A binder for this site on a bacterial DinB-like domain-containing protein has to reconcile two kinds of chemistry. Aromatic and aliphatic side chains offer surface to bury, but among them sit histidines and charged groups that need partners once their water is displaced. The starting minibinder has 66 residues, with its first helix lying along the site and a loop and second helix adding contacts.

Target: MSQNEIQRIDDQIRRAFEGPAWHGPAVKEVLLGVDAKLASARPIAKAHSIWEITLHINIWHVGVRKRLQGEIVDLSLQEEWPPADSSQEAWNDLLRRLQESYDALRKEVLRHSDEELSRLAPGSKETLYATLHGLIQHDLFHAGQIAVFKKSVT

Starting binder: MSEEKKEIAQKIADLAFQLAQVIGDYMFRVEFMGMELSEEEQQEIIGRIRELIEEIIKELEKLAKV

Predicted starting complex, target first:
């Protein structure tokens, strides 16, 4: 089965997370040097912290992987934004989980074929193609937000 | 630029950042993940957007007077 488009999507997932990205720093690049103190800071009141954004990125890595596996993933607004912690141990754990969810997502993407990309995601009106490109754009969108936060506190 | 003008400009920038975040999160949810909002969720988001816009307008009015 053909995987030409799957390989291109996988490359874009990698660039959005590890780099180099086209329009700005990738997720891992912006998180470099971020400790629990910086991650939990709230330099813009009522905006999400770096920690909350990182949890949100992670939950969608997991959610999209589950959709690729045939699961219906329907998160409430509250479920998309899990509560943050503040300890360095919890931050290190989140960074480890983020790497694991990214790795698992890529493995699952690479198990798919180009032909499957036109199918709808389970329980959704959007194709798997749109879902995967949406995830790529979502990672970069939030990487940009994290970059802005880092400059506002440093 | 005066300190007062700088403070107002920074407040507007922070509000604009929050507005972009709310709208971007909504767009991702609906347009890419295909997840509908409940009527309550929709009203919450609309209310949040309205509040942010009103705050921006208030800060712009202050800036025009300085």
């Amino acid at each position: 089965m053909s995987q030409n488009e799957i390989q291109r999507i996988d490359d874009q997932i990698r660039r959005a997370f590890e780099g180099p990205a086209w329009h700005g720093p990738a997720v891992k690049e912006v998180l470099l040097g971020v400790d629990a103190k910086l991650a939990s800071a709230r330099p813009i009141a009522k905006a999400h912290s770096i920690w909350e954004i990182t949890l949100h990125i992670n939950i969608w890595h997991v959610g999209v992987r589950k959709r690729l596996q045939g699961e219906i993933v329907d998160l409430s607004l509250q479920e998309e934004w899990p509560p943050a912690d503040s300890s360095q141990e919890a931050w290190n754990d989140l960074l480890r989980r983020l790497q694991e969810s990214y790795d698992a997502l890529r493995k699952e993407v690479l198990r798919h074929s180009d032909e499957e990309l036109s199918r709808l995601a389970p329980g959704s009106k959007e194709t798997l193609y749109a879902t995967l490109h949406g995830l790529i754009q979502h990672d970069l969108f939030h990487a940009g937000q994290i970059a802005v936060f880092k400059k506002s506190v440093t | 630029m005066s300190e007062e003008k700088k403070e107002i400009a920074q407040k507007i920038a922070d509000l604009a950042f929050q507005l972009a975040q709310v709208i971007g999160d909504y767009m991702f949810r609906v347009e890419f993940m295909g997840m509908e909002l409940s009527e309550e969720e929709q009203q919450e988001i609309i209310g949040r957007i309205r509040e942010l816009i009103e705050e921006i307008i208030k800060e712009l009015e202050k800036l025009a007077k300085v």

All structures here are computed, and each change's effect is inferred from a score of the predicted interface rather than measured.

The first mutant, D25N+F28Y+E31D, is inferior to the start by the score. On binder helix 1, D25 originally rests against target W81, F28 lies on target W60, G134 and H138, and E31 grazes target E126. The mutant cannot be placed reliably, so a lost charge at 25 or a buried hydroxyl at 28 is only a possible cause.

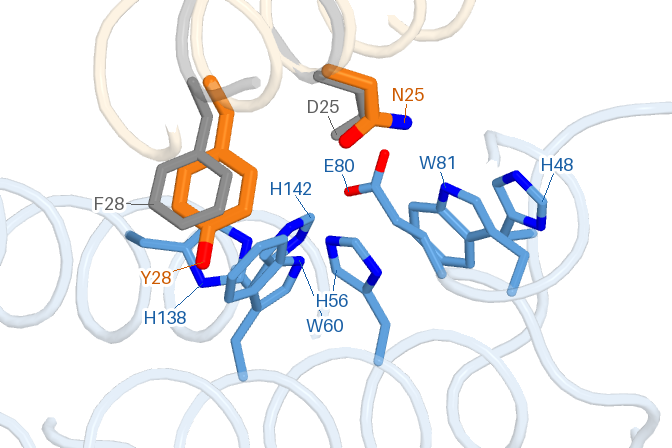
F28Y and D25N are laid onto the earlier pose, with old side chains gray, new ones orange and target residues, including H56, W60, W81 and H138, blue. In every panel, a dashed line is a polar contact in that particular model; the description keeps to bonds found in a majority of the models.

F17L+Q18L makes little difference to the score and is not kept. Binder F17 covers target I44, A47, Q145, V148 and F149, while Q18 hydrogen bonds to the backbone of target A45. Leucines give up both the ring and that bond, but with the new pose uncertain, the contacts cannot explain the tie.

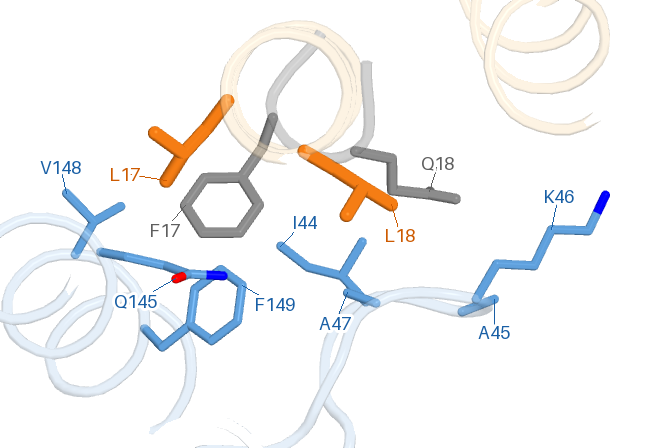
F17L and Q18L are shown with target I44, A45, Q145, V148 and F149.

Q21D+R29E is expected to hurt. Binder Q21 hydrogen bonds to target Q145 and the H48 backbone, and binder R29 forms a salt bridge with target E80 and a hydrogen bond to the L75 backbone. No dependable pose emerges, but aspartate may be too short at 21, and glutamate at 29 would face a like charge.

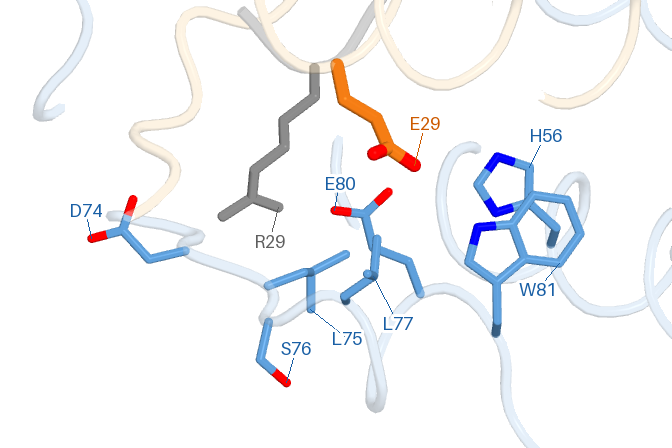
R29E appears beside target L75, L77 and E80.

With Q21Y+F32Q+R48D, the computed effect is unfavorable. Tyrosine puts a bulky ring in place of the amide that meets target H48 and Q145, glutamine removes a ring from target G134 and Q137, and aspartate reverses a helix 2 charge beside target K46. That reversal should relieve repulsion, so crowding at 21 may outweigh it, though the geometry is unresolved.

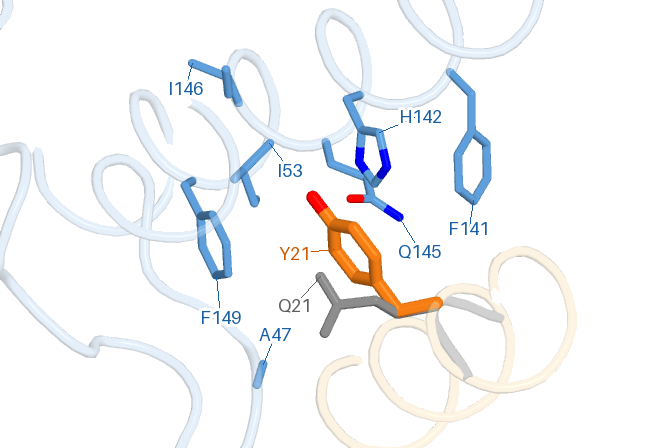
Q21Y is overlaid on the earlier pose among target F141, H142 and Q145.

F28R+E41Q scores as inferior, leaving the start as the running best. Binder E41, on helix 2, leans on target L77, and glutamine preserves its shape. Arginine at 28 is more drastic, bringing a charge to where a phenyl ring meets target W60 and H138. That seems the likelier cost, although there is no firm pose to check.

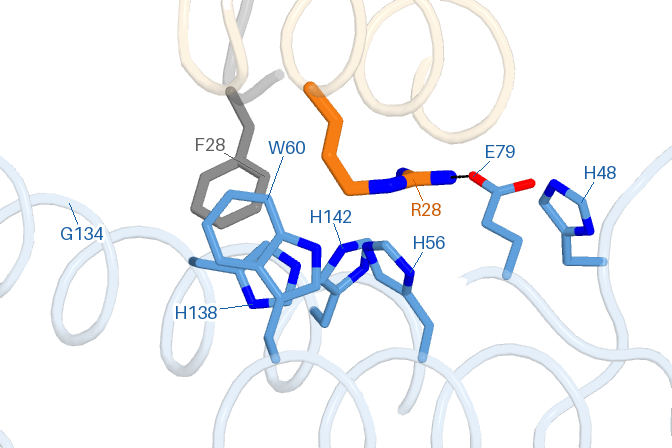
F28R is shown with target W60, G134, H138 and H142.

Q21E+G24H is computed to be favorable and becomes the running best. Binder E21 hydrogen bonds to target H48 and Q145 and adds contact with W81. Where glycine only skimmed target F141, H24 lies against both F141 and H138. Binder D25 also gains hydrogen bonds to target H56 and H142, while binder E36 loses its salt bridge to target K125. Carboxylates are good partners for histidines, and the new ring plausibly fills a gap, but the two changes cannot be credited separately.

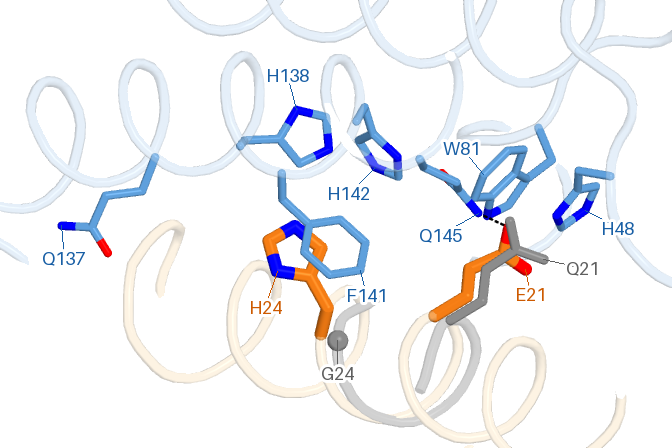
Q21E and G24H are shown among target H48, W81, H138, F141 and Q145.

Against this new background, F17R+E31M+F32R is far inferior by the score. Binder F17 had covered target Q145, V148 and F149, F32 had met target G134 and Q137, and E31 was peripheral. The complex is no longer well defined, perhaps because two arginines are costly to desolvate where nonpolar rings sat.

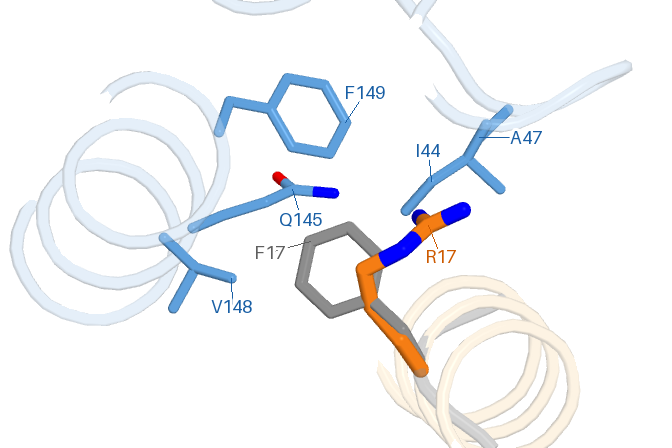
F17R is laid onto the earlier pose near target Q145, V148 and F149.

E21D+F28E is expected to hurt badly. Shortening binder E21 by a methylene could pull its carboxylate away from target H48 and Q145, and glutamate at 28 substitutes a charge for aromatic packing against target W60 and H138. Both explanations rest on the old contacts, since the new ones are uncertain.

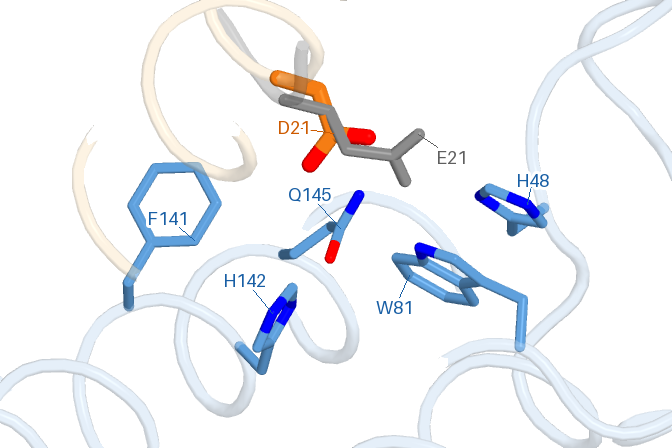
E21D is superimposed on the earlier pose with target H48, W81 and Q145.

For D25R+F28I, the prediction is strongly unfavorable, with no settled pose. A long, cationic arginine cannot reproduce the bonds from the binder's D25 carboxylate to target H56 and H142. Branched isoleucine may also be a poor substitute for a flat ring over target G134.

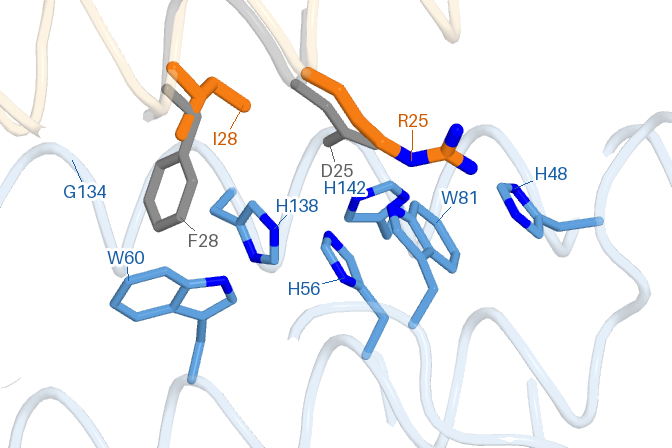
D25R and F28I are placed on the earlier pose beside target H56, W60, G134 and H142.

In the binder's loop, G34E+M35Y scores as markedly inferior. G34 passes lightly by target S124, K125 and E126, and M35 touches target W60 and D74. The turn may need glycine's backbone freedom, or tyrosine may be too bulky, but the mutant's placement is too doubtful to tell.

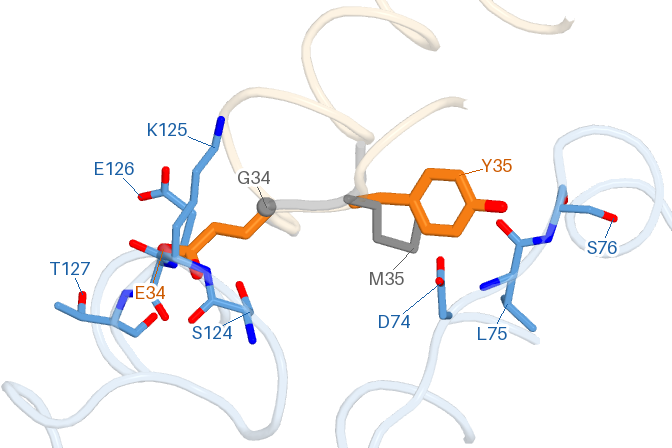
G34E and M35Y are overlaid on the earlier pose near target D74, S124, K125 and E126.

F28L+E41R is computed to be highly unfavorable and yields no trustworthy pose. Leucine keeps binder position 28 hydrophobic but offers less surface to target W60 and H138, which suggests that hydrophobicity alone is insufficient. The charge reversal at 41, next to target L77, could also contribute.

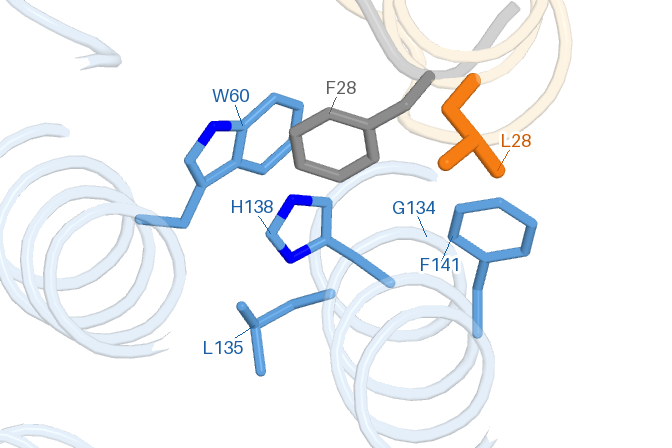
F28L is shown against target W60, G134 and H138.

A20S+E41D leaves the score about level and is set aside. Serine, like alanine, only brushes target F141, and aspartate maintains the contact with target L77. Binder Q18 picks up target K46, while binder F17 loses target F149 and binder D25 loses its bond to target H56. That bond may therefore be dispensable while the one to H142 remains.

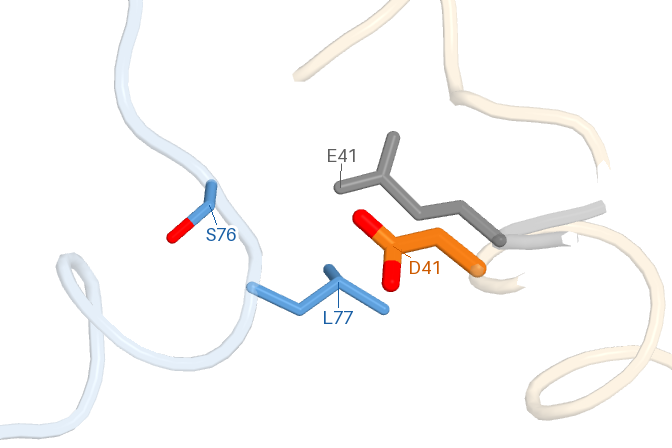
E41D appears with target S76 and L77.

D14L+F17L is expected to help, and both changes are carried forward. Binder D14 reached only target I44, whereas L14 spreads across P43, I44, F149 and S152. L17 retains target Q145 and V148 but gives up F149. Binder K11 and A20 now rest on target I44 and F141, respectively, and binder Q18 bonds to the target H48 backbone. Since F17L was earlier part of a neutral pair, replacing the charge on this largely nonpolar patch is probably the main benefit, though the leucines may cooperate.

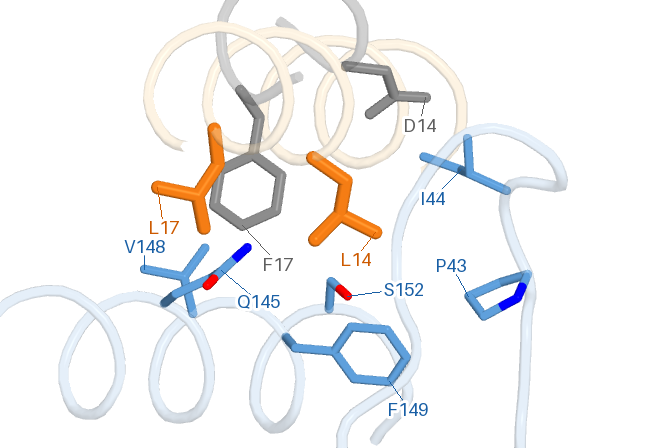
D14L and F17L are shown with target P43, I44, V148, F149 and S152.

Q10K+F32A+E55D is superior by the score and takes over as the running best. Binder K10 stays marginal, near target S152 and T154. Position 32 trades ring packing on target A130 and G134 for a hydrogen bond from its backbone to target T131, perhaps because alanine allows a closer approach. On helix 2, D55 forms a salt bridge with target K46, which E55 scarcely contacted. Either new interaction could account for the gain.

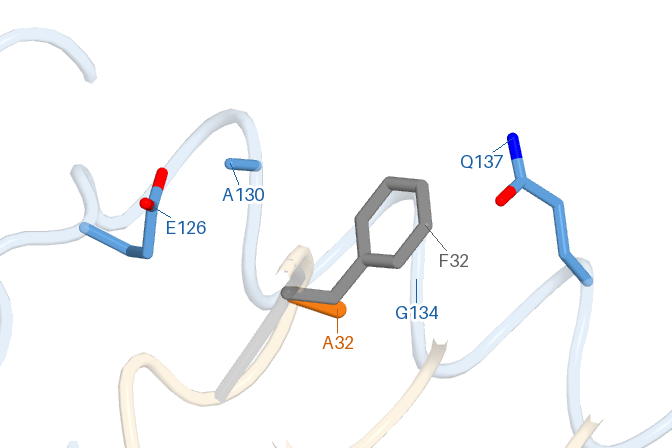
F32A is shown beside target E126, A130, G134 and Q137.

The computed effect of I45V+E51L is neutral, so the running best stands. On binder helix 2, the smaller valine largely withdraws from target L77, while L51 settles against target K46 and binder R48 loses its packing there. These exchanges may simply cancel.

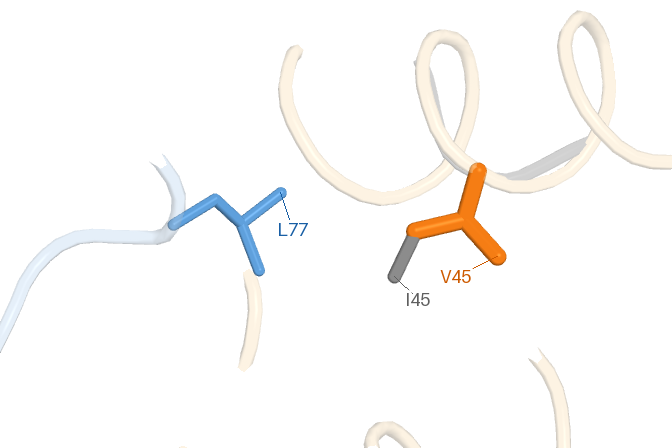
I45V is shown next to target L77.

L37M+E44Q is expected neither to help nor to hurt, and is not retained. Methionine in the binder loop makes fuller contact with target L77 than leucine did, binder R29 adds packing on target E80, and binder position 44 remains at the fringe. Extra contact along this edge apparently buys little.

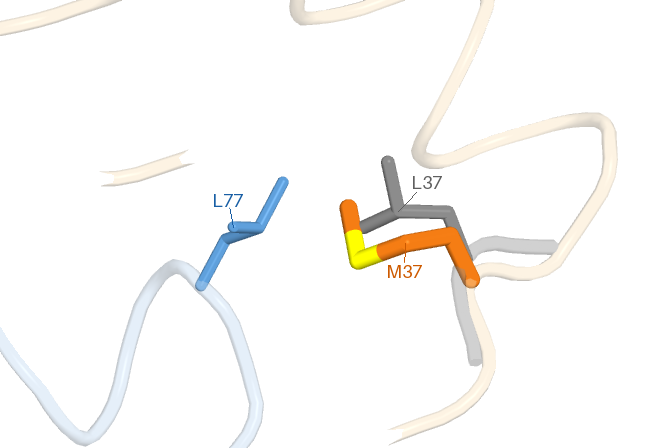
L37M appears alongside target L77.

E44I+R48V also scores about even, and the running best is unchanged. Binder E44 had only glancing contact with target L77 and Q78, but R48 lay on target K46 and bonded to its backbone. Neither replacement engages the target consistently, suggesting that these helix 2 contacts carry little weight.

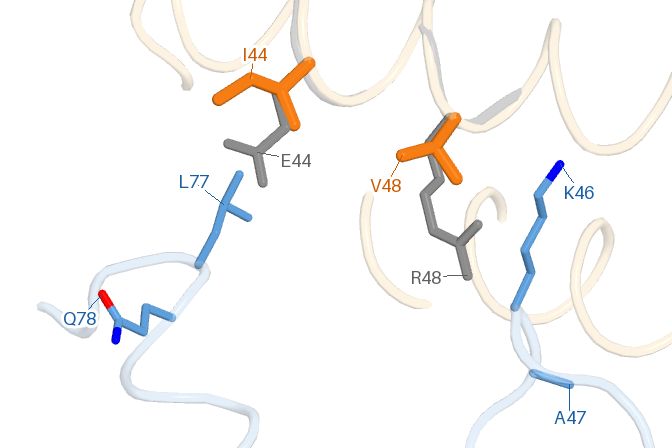
Binder changes E44I and R48V are shown with target K46, A47, L77 and Q78.

D25R+F28Y+E41M is far inferior by the score and cannot be positioned with confidence. It removes the carboxylate serving target H56 and H142, adds a hydroxyl to the ring against target W60, G134 and H138, and alters a contact with target L77. The first two changes each appeared in earlier unfavorable mutants, making them the stronger suspects.

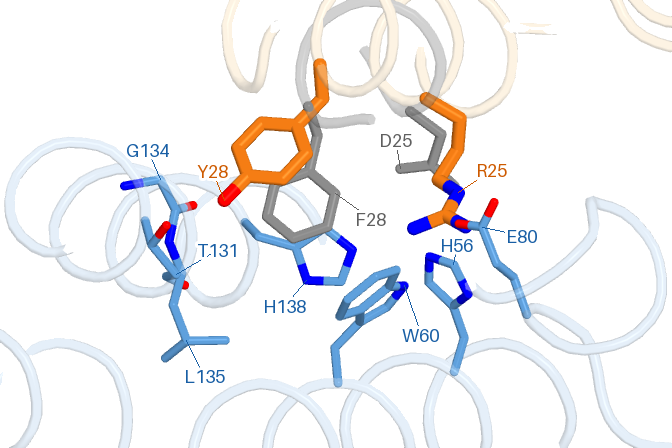
D25R and F28Y are laid onto the earlier pose among target H56, W60, G134 and H138.

H24N+R29M is computed to be unfavorable. Binder N24 keeps target F141 but loses H138. M29 still touches target L77 and E80, yet cannot make arginine's salt bridge or its bond to the L75 backbone. Among other shifts, binder D25 loses its bond to target H142 and sits near the like charge of E80, and binder M35 moves off target W60 and onto L75. Arginine may thus help balance the neighboring acids, although the smaller residue at 24 could share the blame.

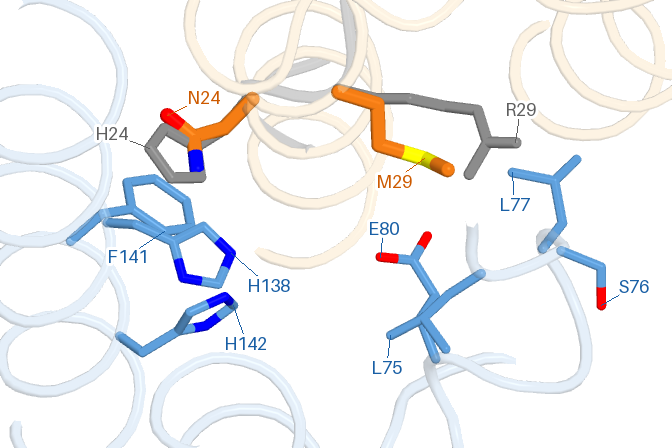
H24N and R29M are shown with target L75, L77, E80, H138 and F141.

The best design overall carries Q10K+D14L+F17L+Q21E+G24H+F32A+E55D. It is far superior to the start by the score, and its interface is predicted with confidence.

Final binder: MSEEKKEIAKKIALLALQLAEVIHDYMFRVEAMGMELSEEEQQEIIGRIRELIEDIIKELEKLAKV

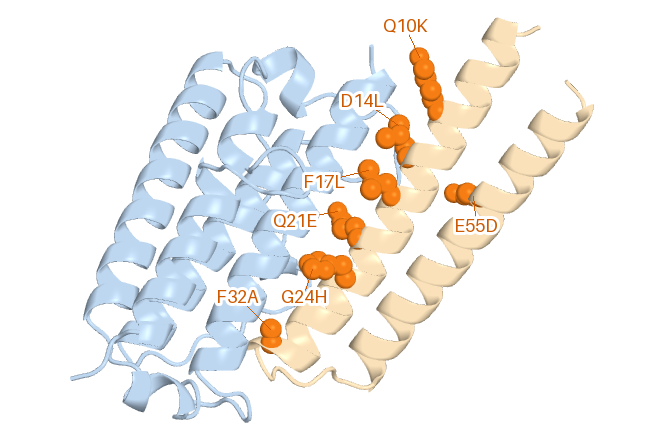
The whole final complex is shown with the target pale blue, the binder pale orange and the side chains that differ from the start as orange spheres.

The predictions favor a binder whose first helix matches the target's chemistry patch by patch, though every preference is inferred from changes made in combination. At one end, leucines at 14 and 17 suit the nonpolar surface around target I44, V148 and F149. In the middle, the favored residues are glutamate at 21 for target H48 and Q145, histidine at 24 for target H138 and F141, and aspartate at 25 for target H56 and H142. Farther along come phenylalanine at 28 against target W60, G134 and H138, arginine at 29 for target E80, and a small residue at 32. Binder M33 lies against target W60, V64, R67 and T131, but is never varied. Helix 2 appears more tolerant, with aspartate at 55 offering a partner to target K46.

The predictions argue against replacing binder F28, since every mutant that does so is inferior. They likewise disfavor combinations that shorten the side chain at 21 or make it bulky, remove or reverse the charges at 25 and 29, put arginines at 17 and 32, or enlarge loop residues 34 and 35 together.